Client: The target is a bacterial HEPN domain-containing protein: MANKQNAIEWLKKGYHDLSSARLLYAADHYTDTIANDLQQAIEKILKSFLAYENREIKRTHNLIEIYELVTSHIQIEEHHVRILAIATAYHAKDRYPGPVDLPPKEQVKEVLDFGEALFSKVCGILDVDEKEII

The starting nanobody, numbered sequentially along its chain, is: QVQLVESGGGLVQAGGSLRLSCAASGFGFKILITYWYRQAPGKEREWVAAILAGRGTTRYADSVKGRFTISRDNAKNTVYLQMNSLKPEDTAVYYCNVYVKFSTGAVEEYWGQGTQVTVSA

Predicted complex (target, then binder):
């Protein structure tokens, strides 16, 4: 049973994280903070399909696991699926203070570009007007 | 650290079969994705198959669908590529490529050294 409004709520939350990452990247901010926002954005954007189906939304932050749950809705090109693996490491909870290992800026840019394209693609698939979210 | 050892390559006649293995050794990691790629002489490396670690979702290049099967044995940390109905155009060096997540949260990419598959007419 479809629930477009439930999906829109998840897309809105995902867009806020994506917009944050975009602004921080443009400002040359610390990449670990940008990376965390990107992981959160991609997670919420993908989970919007689960919300659309009124399915239980698992608390996992593993983007590969989430993608596998939604492959009936979206097919990500195989050379881009690796980006989900990379971004899975971006979650701040898994990166407690210790030796600092900031993601390379070029990698973060690649993930940001993927997130931007993913948002637009998911909105298209769910027939959601991006203007309603922005 | 993770080390990958590929095996199972060789010479086979067209129509035959081979089973490639990619064994990952080490500790403190979880495989997220395994890919198989191949590269024929003078050509660019091309993607062949993928298996995702969660539900084991598999994907294949169009050129191998129906003939190749990717699978895994989690107890052995090993991924297999069963190659049936082999053709001369399948001749290449086959590489496994894995993305792993360590208990530290880091994600790293690893490549095997490659195994030669030669399919004679």
């Amino acid at each position: 049973m479809a629930n477009k409004q439930n999906a829109i709520e998840w897309l809105k939350k995902g867009y806020h994280d994506l917009s944050s990452a975009r602004l921080l990247y443009a400002a040359d901010h610390y990449t670990d903070t940008i990376a965390n926002d990107l992981q959160q954005a991609i997670e919420k954007i993908l989970k919007s399909f689960l919300a659309y189906e009124n399915r239980e939304i698992k608390r996992t932050h593993n983007l590969i696991e989430i993608y596998e749950l939604v492959t009936s809705h979206i097919q990500i090109e195989e050379h881009h699926v690796r980006i989900l693996a990379i971004a899975t490491a971006y979650h701040a909870k898994d990166r407690y203070p210790g030796p600092v290992d900031l993601p390379p800026k070029e990698q973060v840019k690649e993930v940001l570009d993927f997130g931007e394209a993913l948002f637009s693609k998911v909105c298209g698939i769910l027939d959601v007007d991006e203007k309603e979210i922005i | 650290q993770v080390q990958l050892v590929e095996s199972g390559g060789g010479l086979v006649q067209a129509g035959g079969s081979l089973r490639l293995s990619c064994a990952a050794s080490g500790f403190g990691f979880k495989i997220l994705i395994t890919y198989w790629y191949r590269q024929a002489p003078g050509k660019e490396r091309e993607w062949v198959a993928a298996i995702l670690a969660g539900r084991g979702t598999t994907r294949y290049a169009d050129s191998v669908k129906g003939r190749f099967t990717i699978s895994r044995d989690n107890a052995k940390n090993t991924v297999y590529l069963q190659m049936n109905s082999l053709k001369p155009e399948d001749t290449a060096v086959y590489y496994c490529n894995v993305y792993v997540k360590f208990s530290t949260g880091a994600v790293e990419e690893y490549w095997g050294q490659g195994t030669q598959v030669t399919v004679s007419a």

Consultant: All structures and outcomes here are computed predictions, untested by experiment.

Client: What does K101L/T104S/A106R do to the starting design?

Consultant: Predicted binding is stronger, so this becomes the current lead. In CDR3, Lys101 gives up its salt bridge to target Asp94, and neither Leu101 nor Ser104 makes a lasting contact. Arg106 only grazes target Ala89, as alanine did. The contacts don't explain the gain.

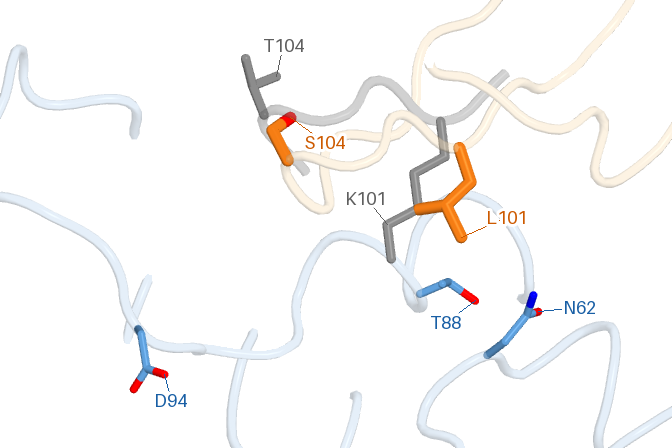
K101L and T104S near target Asn62, Thr88 and Asp94, with old side chains gray, new ones orange and target residues blue. Dashes in these pictures mark polar contacts in a single prediction; the text counts only contacts that most of the models share.

Client: What about adding R55L/V107W?

Consultant: This strengthens predicted binding, and both mutations carry forward. In CDR2, Leu55 keeps the backbone hydrogen bond to target Glu68 while removing a positive charge near the target's own Arg55. In CDR3, Val107 lay against target Ala85 and Ala89; the larger Trp107 covers Ile86, Ala89 and Gln107. Binder Leu32 also gains target Thr88, and Leu101 gains Ala89. Less repulsion or fuller packing could be responsible.

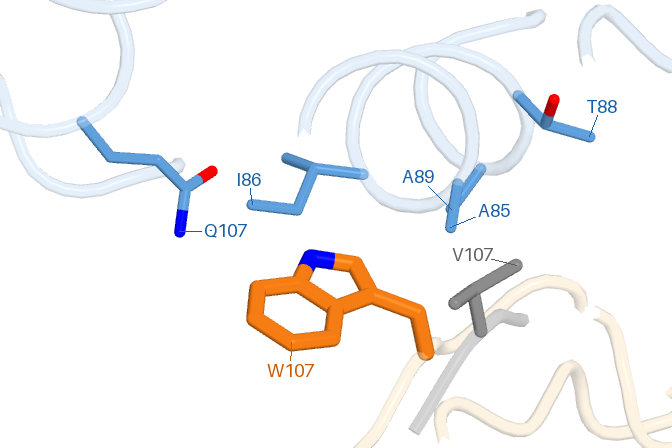
V107W beside target Ala85, Ile86, Thr88, Ala89 and Gln107.

Client: How does L32H/G105I fare?

Consultant: Predicted binding is much weaker, with no reliable placement on the target. In the current lead, Leu32 of CDR1 rests on target Ala85 and Thr88, and Gly105 of CDR3 skims Ala89. Polar histidine may suit that patch poorly, or isoleucine may restrict the loop.

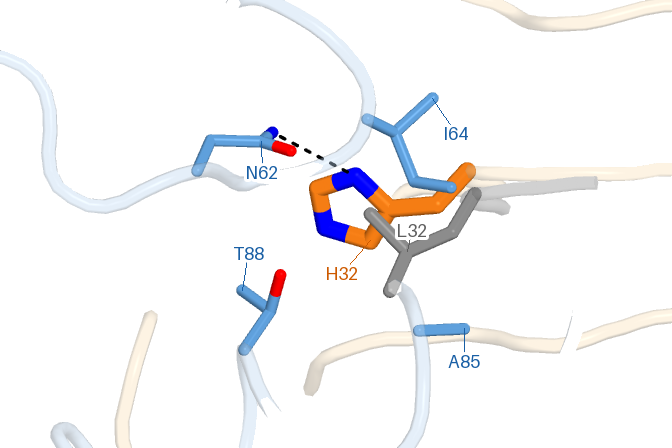
L32H with target Asn62, Ile64, Ala85 and Thr88.

Client: And A50R/G54V/R59Q, all in CDR2?

Consultant: Predicted binding hardly changes, so the current lead stays. Gln59 loses arginine's salt bridge to target Glu78 and its hydrogen bonds to Tyr67, Gln75 and Ile76, and binder Tyr35 loses its bond to the Glu78 backbone. However, Arg50 forms a new salt bridge to Glu78, and Val54 meets target Glu65 while keeping the backbone bond to Glu68. Gains and losses may cancel.

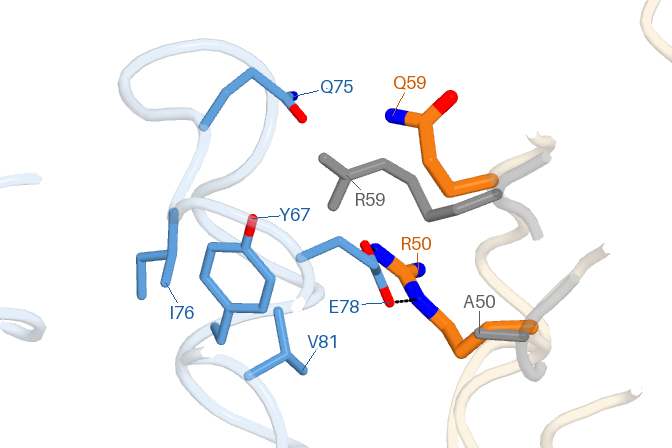
R59Q and A50R among target Tyr67, Gln75, Ile76, Glu78 and Val81.

Client: What happens with L52N/L55N?

Consultant: The design is predicted to bind far more weakly, and its position becomes uncertain. Binder Leu52 normally nestles among target Ile64, Tyr67, Glu68 and Val81, with Leu55 against Glu68. Shorter, polar asparagines probably cannot replace that hydrophobic packing.

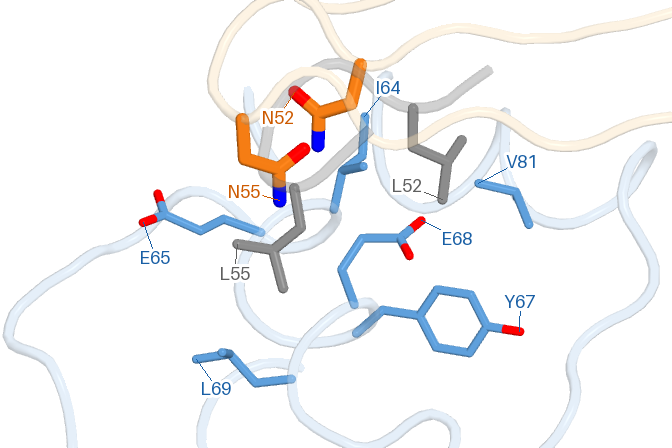
L52N and L55N with target Ile64, Glu65, Tyr67, Glu68, Leu69 and Val81.

Client: What comes of L55Y/G56H/R106H?

Consultant: Much weaker predicted binding, without a dependable model of the complex. In the current lead, binder Leu55 and Gly56 hydrogen-bond to target Glu68 through their backbones, and Arg106 pairs with target Asp101. Aromatic rings might distort the CDR2 turn, and mostly neutral histidine is a poor salt-bridge partner.

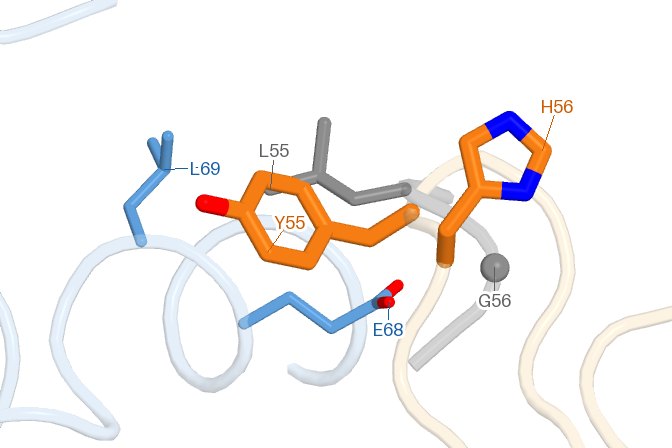
L55Y and G56H laid onto the earlier design's pose, near target Glu68 and Leu69.

Client: How about I33L alone?

Consultant: Predicted binding is stronger, making this the current lead. This CDR1 side chain keeps target Val81 and Ala85 but trades Ile64 for Arg82. Leucine branches farther from the backbone than isoleucine, which may fit this helix face better. The gain comes despite binder Arg106 losing its salt bridge to target Asp101.

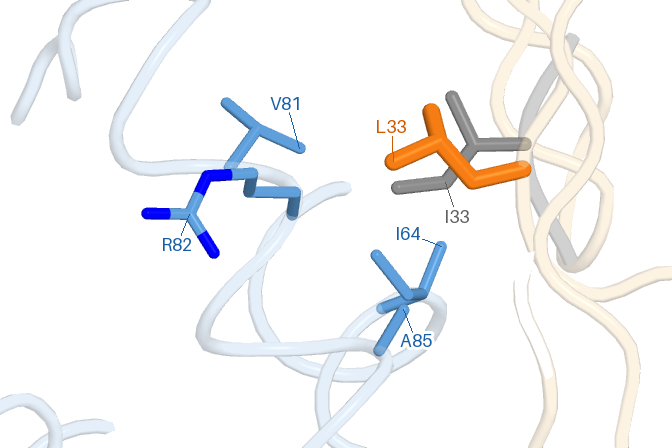
I33L beside target Ile64, Val81, Arg82 and Ala85.

Client: Do similar swaps carry over in L32I/L52I/G105F?

Consultant: Predicted binding weakens sharply. Binder Ile32 trades target Thr88 for Ile64, and Ile52 retains only Glu68 from leucine's contacts. Phe105 reaches target Ala89, Tyr90, Pro103 and Gln107, but the nanobody shifts, and its Tyr35 loses hydrogen bonds to the backbone of target Glu78 and Arg82. The new CDR3 contacts apparently cannot offset the disturbed center.

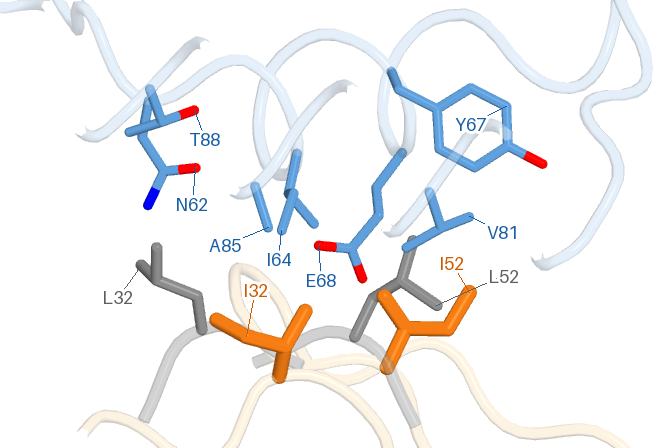
L52I and L32I with target Asn62, Ile64, Tyr67, Glu68, Val81, Ala85 and Thr88.

Client: Where does G54D/Y99F/L101Y land?

Consultant: Far weaker in predicted binding, with no trustworthy arrangement. Binder Gly54 bonded to target Glu68, so aspartate there could bring like charges together. In CDR3, Tyr99 lay on target Arg82 and Ala85, and Leu101 on Ala89. The lost hydroxyl at 99 or extra bulk at 101 might also matter.

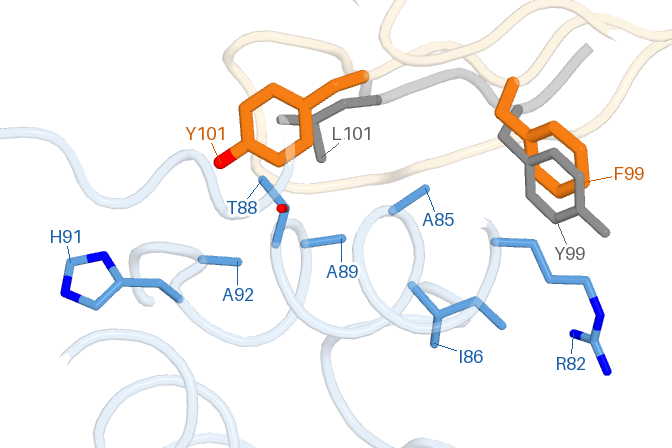
L101Y and Y99F near target Arg82, Ala85, Ile86, Thr88, Ala89, His91 and Ala92.

Client: What does A53N/G54R/R59W give?

Consultant: Predicted binding is much weaker. Binder Arg54 forms a salt bridge with target Glu68, and Trp59 keeps the bond to the Ile76 backbone while covering Glu78 and Val81. Asn53 holds nothing steadily. But the nanobody moves: its Leu32 leaves target Ala85 and Thr88, and Leu55 loses its backbone bond to Glu68. Attractive new contacts seem to cost the original fit.

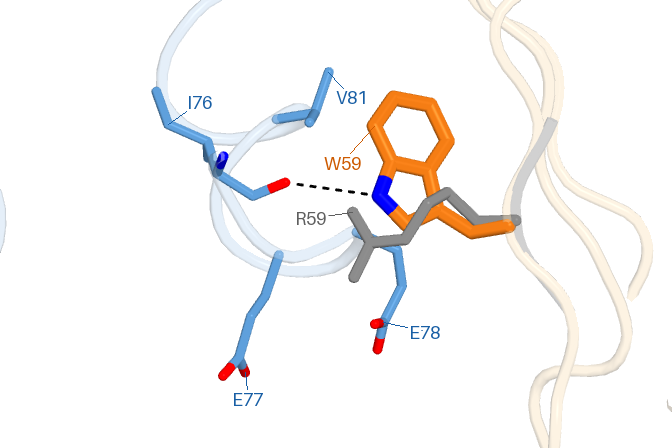
R59W with target Ile76, Glu77, Glu78 and Val81, the old binder laid onto the new pose.

Client: And T57P/Y99N?

Consultant: Here predicted binding is far weaker, and no convincing complex emerges. Binder Thr57 hydrogen-bonds to target Glu68 through both backbone and side chain, whereas proline has neither an amide hydrogen nor a hydroxyl. Asn99 also removes the ring lying on target Arg82 and Ala85. Either loss could account for it.

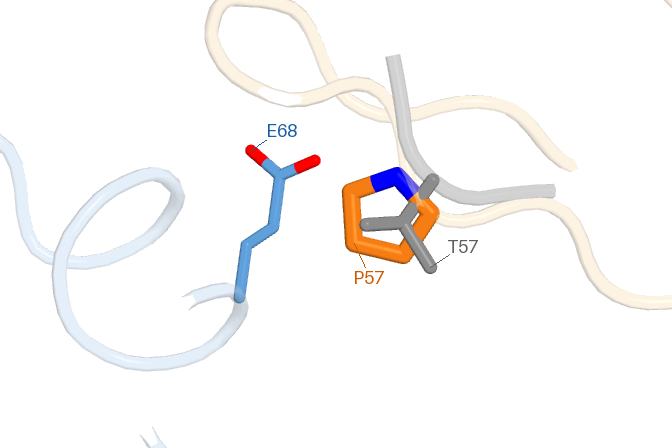
T57P laid onto the earlier design's pose, beside target Glu68.

Client: What is the result of L33G/Y99V?

Consultant: Binding is predicted to be much weaker, with the placement unresolved. Binder Leu33 and Tyr99 both cover target Arg82 and Ala85, and Leu33 also reaches Val81. Shrinking both probably leaves that helix face poorly filled.

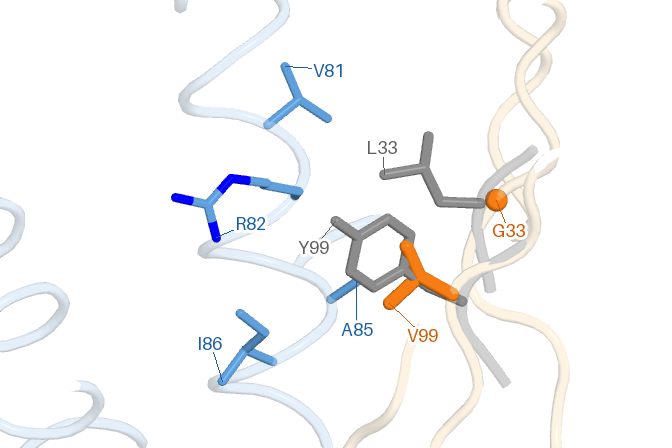
Y99V and L33G laid onto the earlier design's pose, near target Val81, Arg82, Ala85 and Ile86.

Client: How does R106Q/W107V compare?

Consultant: Predicted binding is about the same, and the current lead is kept. Position 106 is only loosely in touch either way. Binder Val107 keeps target Ala89 but loses Ile86 and Gln107, while Leu55 slips off target Leu69 and Leu101 off Ala89. Tryptophan thus looks dispensable here, hinting that R55L mattered more in their shared gain.

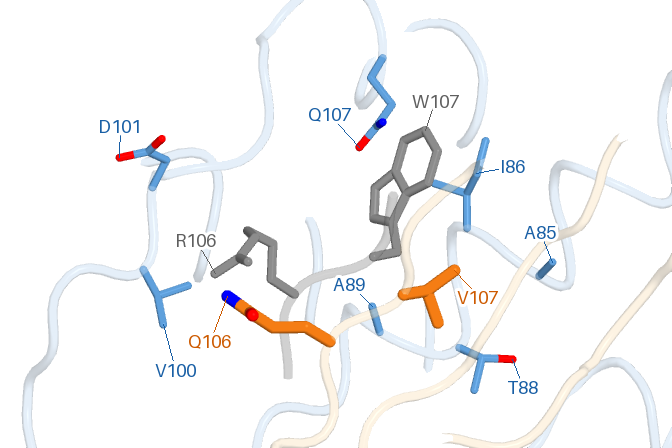
W107V and R106Q with target Ala85, Ile86, Thr88, Ala89, Val100, Asp101 and Gln107.

Client: What about L32I/G105V?

Consultant: It weakens predicted binding considerably. Binder Ile32 keeps target Ala85 but loses Thr88, while Val105 meets target Arg95, where glycine brushed Ala89 and Lys93. Leucine's shape or glycine's flexibility may be needed, but these positions always change together, so their effects can't be separated.

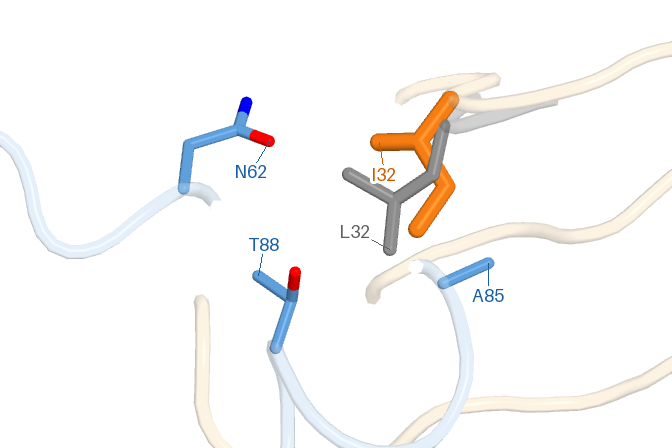
L32I near target Asn62, Ala85 and Thr88.

Client: And Y99V/R106K?

Consultant: Predicted binding comes out far weaker. Binder Val99 keeps target Ala85 but no longer reaches Arg82. New salt bridges, from binder Lys106 to target Asp101 and binder Glu109 to target Arg82, do not compensate. Since glutamine was tolerated at 106, losing tyrosine is the likelier cause.

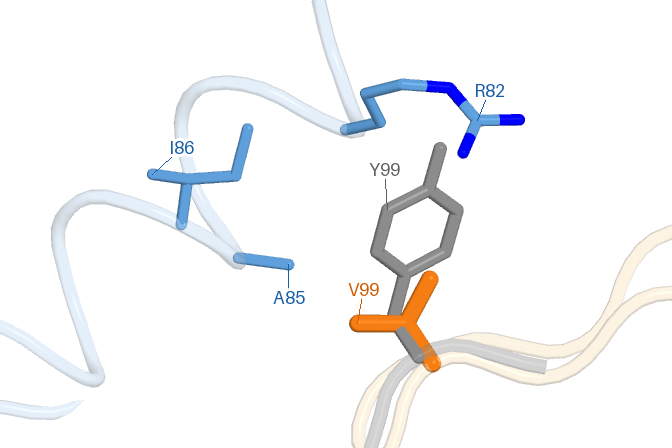
Y99V beside target Arg82, Ala85 and Ile86.

Client: Which design is best overall?

Consultant: The one carrying I33L/R55L/K101L/T104S/A106R/V107W, with far stronger predicted binding than the start and a confidently modelled interface: QVQLVESGGGLVQAGGSLRLSCAASGFGFKILLTYWYRQAPGKEREWVAAILAGLGTTRYADSVKGRFTISRDNAKNTVYLQMNSLKPEDTAVYYCNVYVLFSSGRWEEYWGQGTQVTVSA

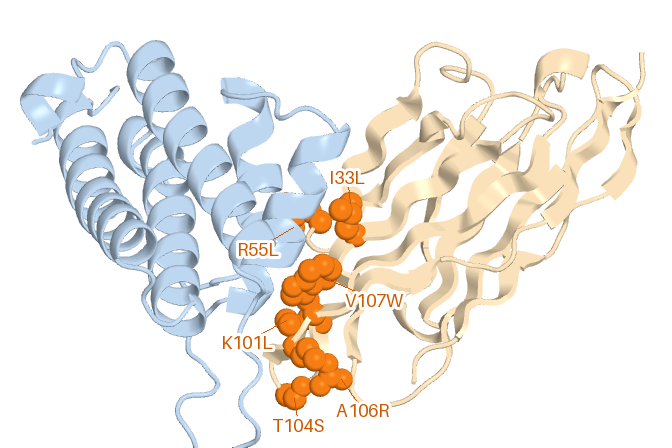
The final complex, target pale blue and binder pale orange, with side chains that differ from the start as orange spheres.

Client: So what does this target want from a binder?

Consultant: The predictions favor nonpolar cover across two target helices, held by hydrogen bonds. On the target's Val81 to Ala89 stretch, that means binder Leu32, Leu33 and the ring of Tyr99, with Tyr35 bonding to the backbone of target Glu78 and Arg82. On the Ile64 to Leu69 stretch, they favor binder Leu52 and Leu55, with the backbone of residues 54 to 57 and the Thr57 hydroxyl gripping target Glu68. Binder positions 50, 59, 106 and 107 appear more forgiving.

They disfavor shrinking the central side chains or making them polar, proline at binder position 57, and probably bulk at Gly105 or like charges near target Arg55 and Glu68. Most of these lessons rest on combined mutations, so individual blame is tentative. New salt bridges bring no net predicted gain in these designs when the central packing is lost.